Tuning a minibinder against a GIY-YIG domain protein from Vibrio mangrovi

An arginine on a target loop is the most distinctive residue of this site, with a tyrosine, a glutamate and a tryptophan of the starting binder gathered around it. The target was a GIY-YIG domain-containing protein from Vibrio mangrovi, and the binder was a helical 70-residue miniprotein. All structures and binding outcomes here were computed, and none was measured.

Target sequence: MEMNKFDFMVNGAEISSPSPAIYCLVSMNPRCIYIGQTNSKLGVLGRFSQHLSETSSNTFKQRIRTLFNYDEYTYDSIHGTYFSLPNRECFTSSASDYREAIEGLVQSELISIAAQKKFIVVSRVSKNRLCEQSEIKTLSQAVVEKFGKFLRCF

Starting binder: SEAERIDRAFRRAIRAARRLGDPELTFDLHNARQVALYYDEPLWDRAAADQLRFVEENAEALGVDDDRNR

That arginine, Arg124, follows a hydrophobic target stretch, Ile120 to Val122. The binder's second helix lay against the target's Ile111, Ala115 and Lys118, while its third covered Leu67, Phe68 and Ile120. Each mutant was made from the best design so far and compared with it.

Q34V/Y38E was predicted to bind far worse. The binder's Gln34 had hydrogen-bonded to the backbone of target Val121, and its loop residue Tyr38 to Gly104, Gln107 and Arg124. Valine has no side-chain donor and glutamate no ring, but with no reliable pose, neither could be singled out.

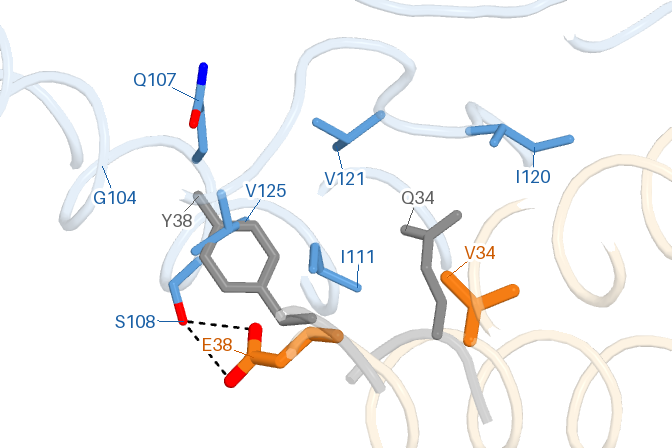
Q34V/Y38E near target Gln107, Ile111 and Val121, with old side chains gray, new ones orange and target residues blue. In every panel, a dashed line is a polar contact in that particular model; the description keeps to bonds found in a majority of the models.

For E24D/L52F the predicted effect was negative. Binder Glu24 had formed a salt bridge with target Lys118, and Leu52 had rested on Leu67, Phe68 and Ile120. Shorter reach or extra bulk could have been responsible, though the placement was uncertain.

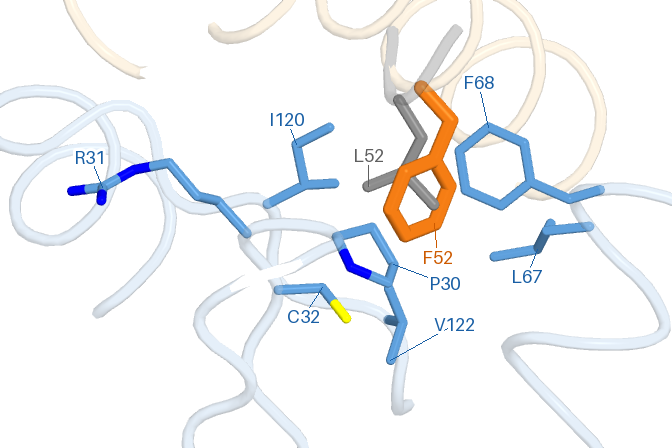
L52F beside target Leu67, Phe68 and Ile120.

Y39I/A48D had a large negative predicted effect. Binder Tyr39 had leaned on target Lys127, and Ala48, in the third helix, on Leu67. No trustworthy complex emerged, but a carboxylate against leucine would plausibly be costly.

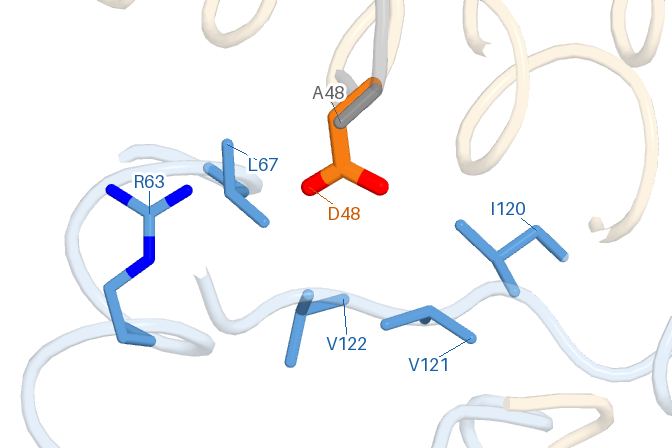
A48D overlaid on the earlier pose, near target Leu67 and Val122.

Q34E was predicted to bind worse. Glutamate has nearly glutamine's shape but lacks the amide's hydrogen-bond donor. I infer that it could not keep the bond to the target's Val121 backbone, although no dependable pose confirmed this.

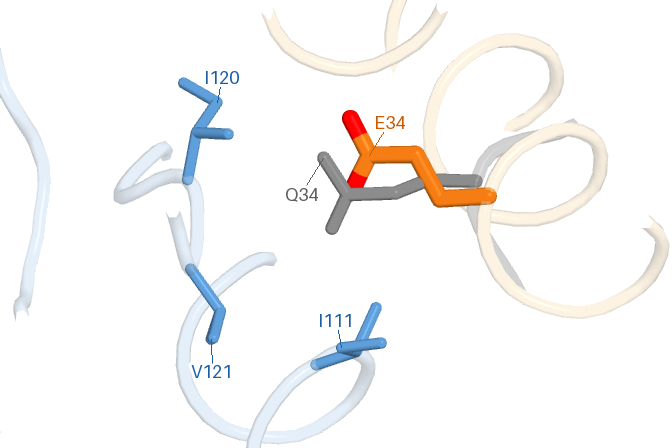
Q34E overlaid on the earlier pose, near target Ile111 and Val121.

Predicted binding fell sharply with N31Y/V64F. Binder Asn31 had sat against target Ala115, and Val64, in the fourth helix, against Arg31 and Lys118. Either aromatic ring may have crowded its spot; the model was too uncertain to tell.

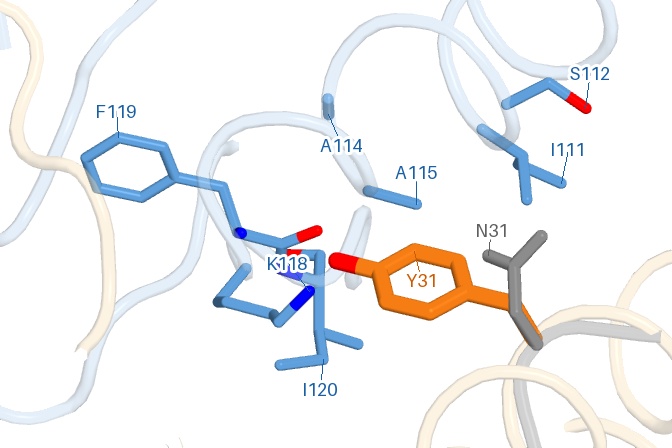
N31Y overlaid on the earlier pose, near target Ile111, Ala115 and Lys118.

N31Y/L52W was predicted to bind worse, again without a clear pose. Tryptophan is much larger than the leucine that had fitted against target Leu67, Phe68 and Ile120. Crowding would also fit the L52F result, but both rings arrived with a second mutation.

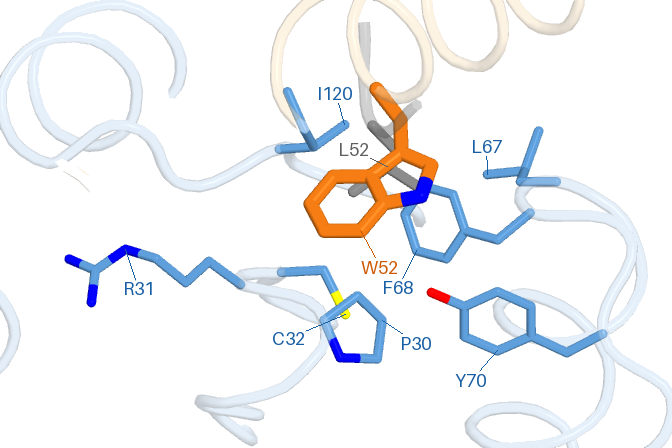
L52W beside target Leu67, Phe68 and Ile120.

With E24T/W44D the predicted effect was negative. The mutant gave up the charge facing target Lys118 and the binder's Trp44 ring, which had covered Val121 through Arg124. Either loss could have mattered, and its position on the target was unresolved.

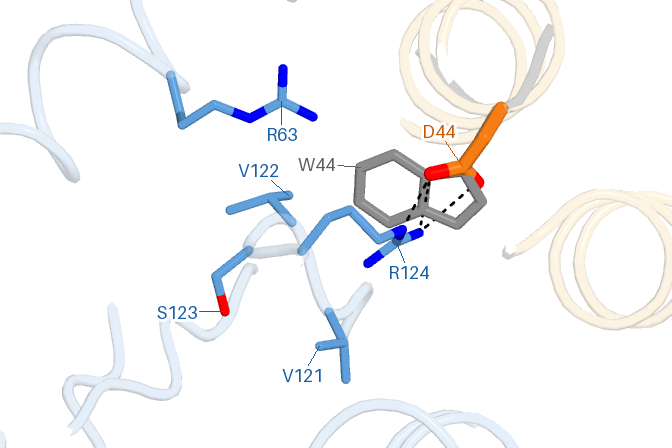
W44D near target Val121, Val122 and Arg124.

W44Y/A48V was predicted to bind better and became the best design so far. Binder Tyr44 covered less of the target loop than tryptophan had, but kept the packing on Arg124 and added a hydrogen bond to the Val121 backbone. Val48 retained alanine's contact with target Leu67 and also reached Val122. Both look useful, though neither was tested alone.

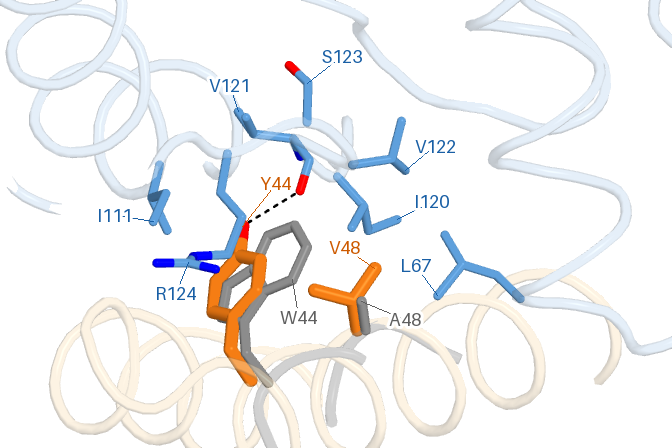
W44Y/A48V with target Leu67, Val121, Val122 and Arg124.

Y38E/E56V was predicted to bind much worse. Besides its hydrogen bonds, binder Tyr38 had been packing on target Gln107, Ser108, Ile111 and Arg124, while Glu56 had touched Phe68 and hydrogen-bonded to Tyr73. Both side chains' polar contacts were at stake, and no convincing pose remained.

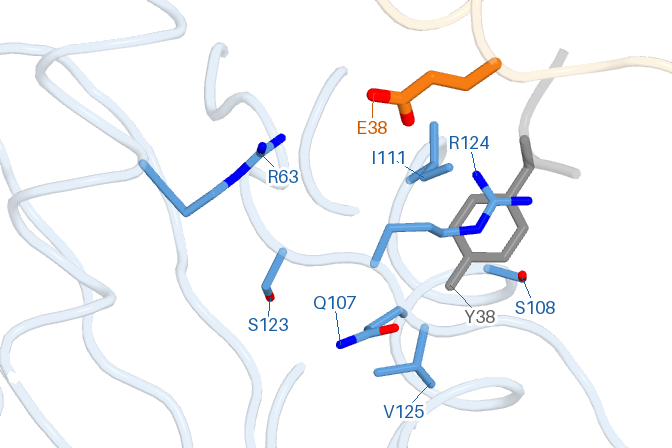
Y38E near target Gln107, Ser108, Ile111 and Arg124.

The predicted effect of V48K was strongly negative. Binder Val48 had nestled against target Leu67 and Val122, and the lysine mutant could not be placed reliably. Together with the earlier aspartate mutant, this suggests that the patch tolerates neither charge.

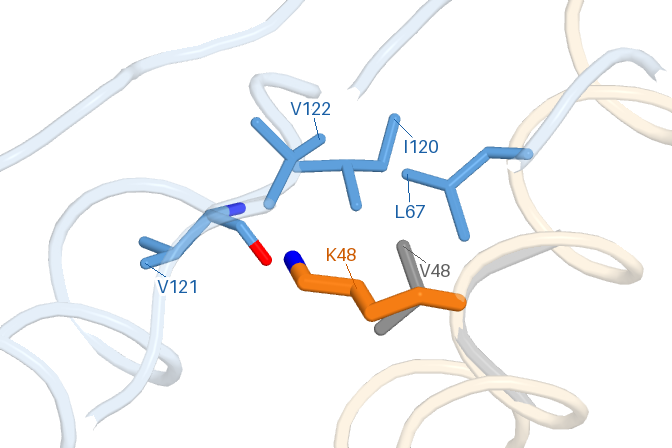
V48K overlaid on the earlier pose, near target Leu67 and Val122.

F27Y was predicted to bind far worse. The ring, in the binder's second helix, still lay on target Ala115 and Lys118, and even gained a hydrogen bond to the Phe119 backbone. Elsewhere, binder Tyr38 lost target Ile111 and binder Glu56 lost its bond to Tyr73. The hydroxyl may have shifted the binder, but these contacts hardly explain so large a drop.

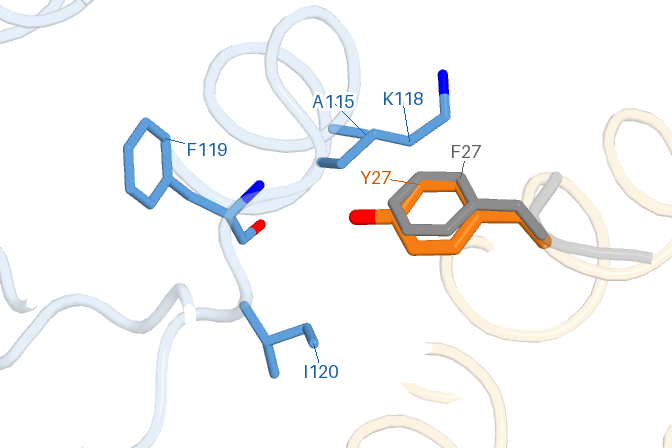
F27Y with target Ala115, Lys118 and Phe119.

F27Y/R68K also had a large negative predicted effect, this time with no credible pose. Binder Arg68, in the fourth helix, had only grazed target Met28 and Asn29. Since F27Y alone had been so damaging, it was the likelier cause.

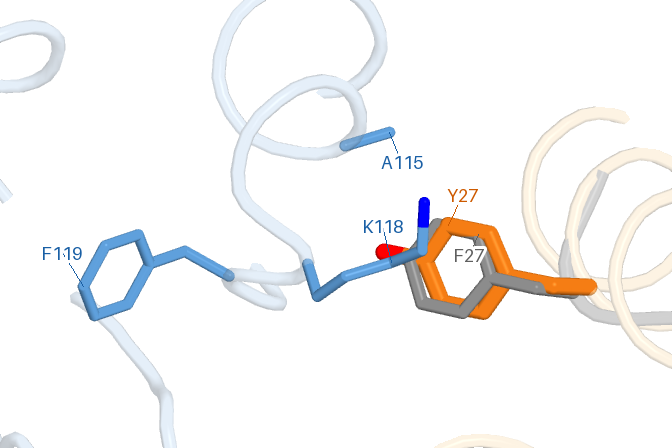
F27Y near target Ala115, Lys118 and Phe119.

A32L/Y39D was predicted to bind far better and was carried forward. Binder position 32 had no lasting target contact before or after, and Asp39 only brushed Arg124 where tyrosine had packed on Lys127. The gains appeared nearby: binder Tyr38 took over Lys127 and bonded to the Val125 backbone, while binder Asn31 bonded to the Ile111 backbone. A smaller, acidic neighbor may have let Tyr38 settle against this basic loop, or Leu32 may have steadied its helix; the two were never separated.

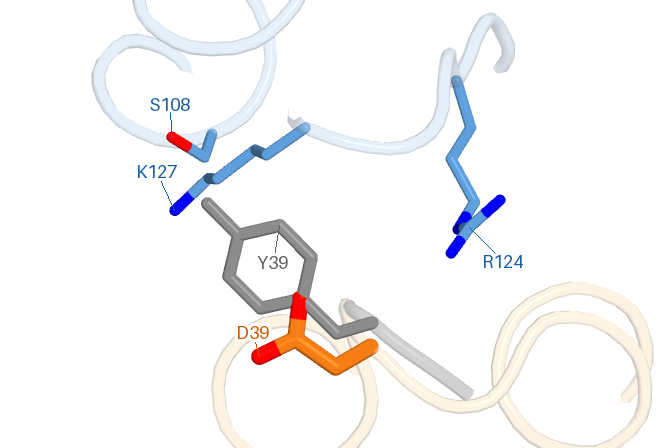
Y39D near target Ser108, Arg124 and Lys127.

Y38E on its own was predicted to bind far worse. Glutamate made a salt bridge with target Lys127 and a hydrogen bond to Ser108, but lost the ring's packing and the bonds to Gly104, Gln107, Arg124 and Val125. Binder Asn31 and Tyr44 also lost their bonds to the target's Ile111 and Ser123 backbones. Matching charge apparently could not replace a residue bridging the target's helix and loop.

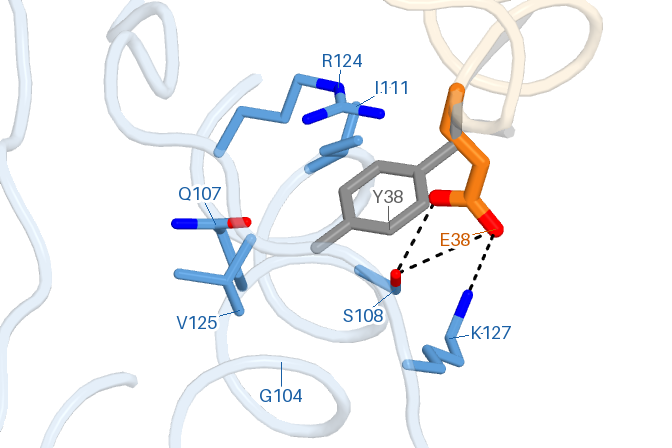
Y38E with target Gln107, Ser108, Arg124 and Lys127.

For Y38L/R68D the predicted effect was strongly negative. The binder adopted a different pose, with Leu38 on target Lys118, away from tyrosine's partners, and the previously free position 68 forming a salt bridge with target Arg47. This fits an anchoring role for Tyr38, though the new charge may have contributed.

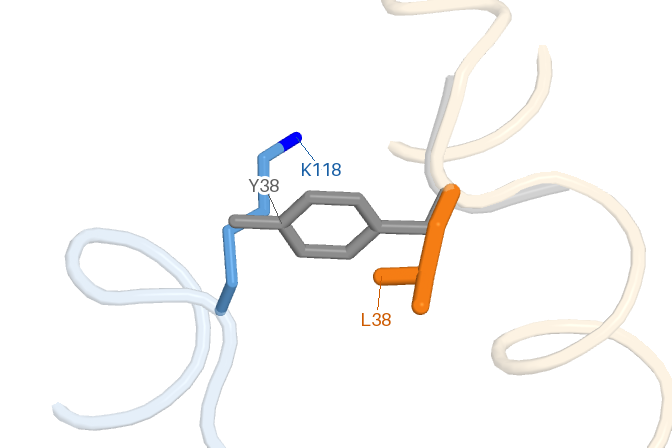
Y38L by target Lys118, with the old binder overlaid on the new pose.

Q51G was predicted to bind better and became the best design so far. Binder Gln51 had packed on target Ile120, which glycine scarcely touched. Binder Phe27 now reached Ile120, while Leu52 lost target Leu67. Glycine usually destabilizes helices, so the gain perhaps came from clearing a polar side chain off a hydrophobic spot and letting the ring approach.

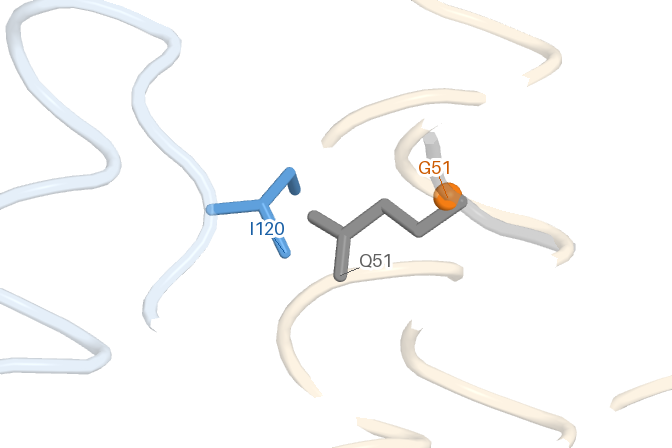
Q51G beside target Ile120.

E24Q left predicted binding about the same and was not kept. The salt bridge to target Lys118 became a hydrogen bond, and binder Glu56 lost its bond to Tyr73. A neutral polar partner seemed sufficient for this lysine.

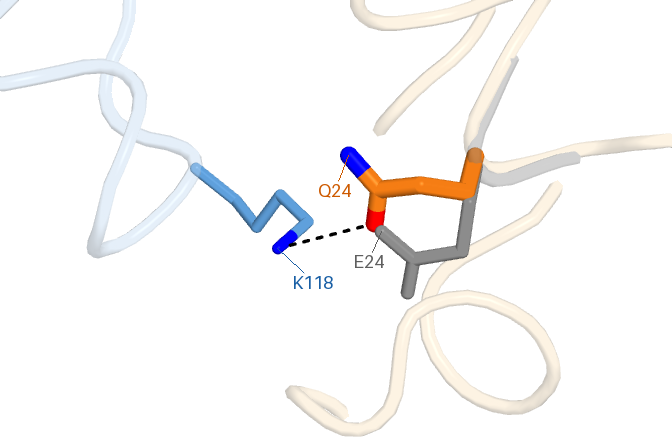
E24Q beside target Lys118.

The best design overall carried A32L/Y39D/W44Y/A48V/Q51G. It had a confidently modelled interface and was predicted to bind far better than the starting binder.

Final binder: SEAERIDRAFRRAIRAARRLGDPELTFDLHNLRQVALYDDEPLYDRAVADGLRFVEENAEALGVDDDRNR

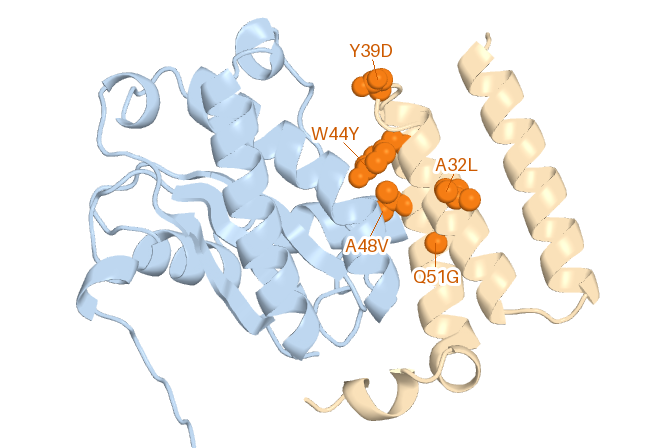
The whole final complex, with the target pale blue, the binder pale orange and side chains changed from the start as orange spheres.

Against this target, the predictions favor a tyrosine at binder position 38, packing between the target's Ser108 and Ile111 and its Arg124 loop while making hydrogen bonds on both sides. They also favor side chains that bond to exposed target backbone: binder Asn31 to Ile111, Gln34 to Val121, and Tyr44 to Val121 and Ser123. The hydrophobic surface formed by target Leu67, Phe68, Ile120 and Val122 was best served by binder Val48 and Leu52, with a very small residue at 51 and phenylalanine at 27. Glutamate or glutamine worked at binder position 24, and Leu32 with Asp39 was favored as a pair.

The predictions argue against replacing Tyr38, putting a charge at 48, turning Gln34 into an acid or adding a hydroxyl to Phe27. Large aromatics at binder positions 31, 52 and 64 also looked unfavorable, though they were only tried in double mutants. A new salt bridge or hydrogen bond was not enough to improve predicted binding when existing contacts were lost with it.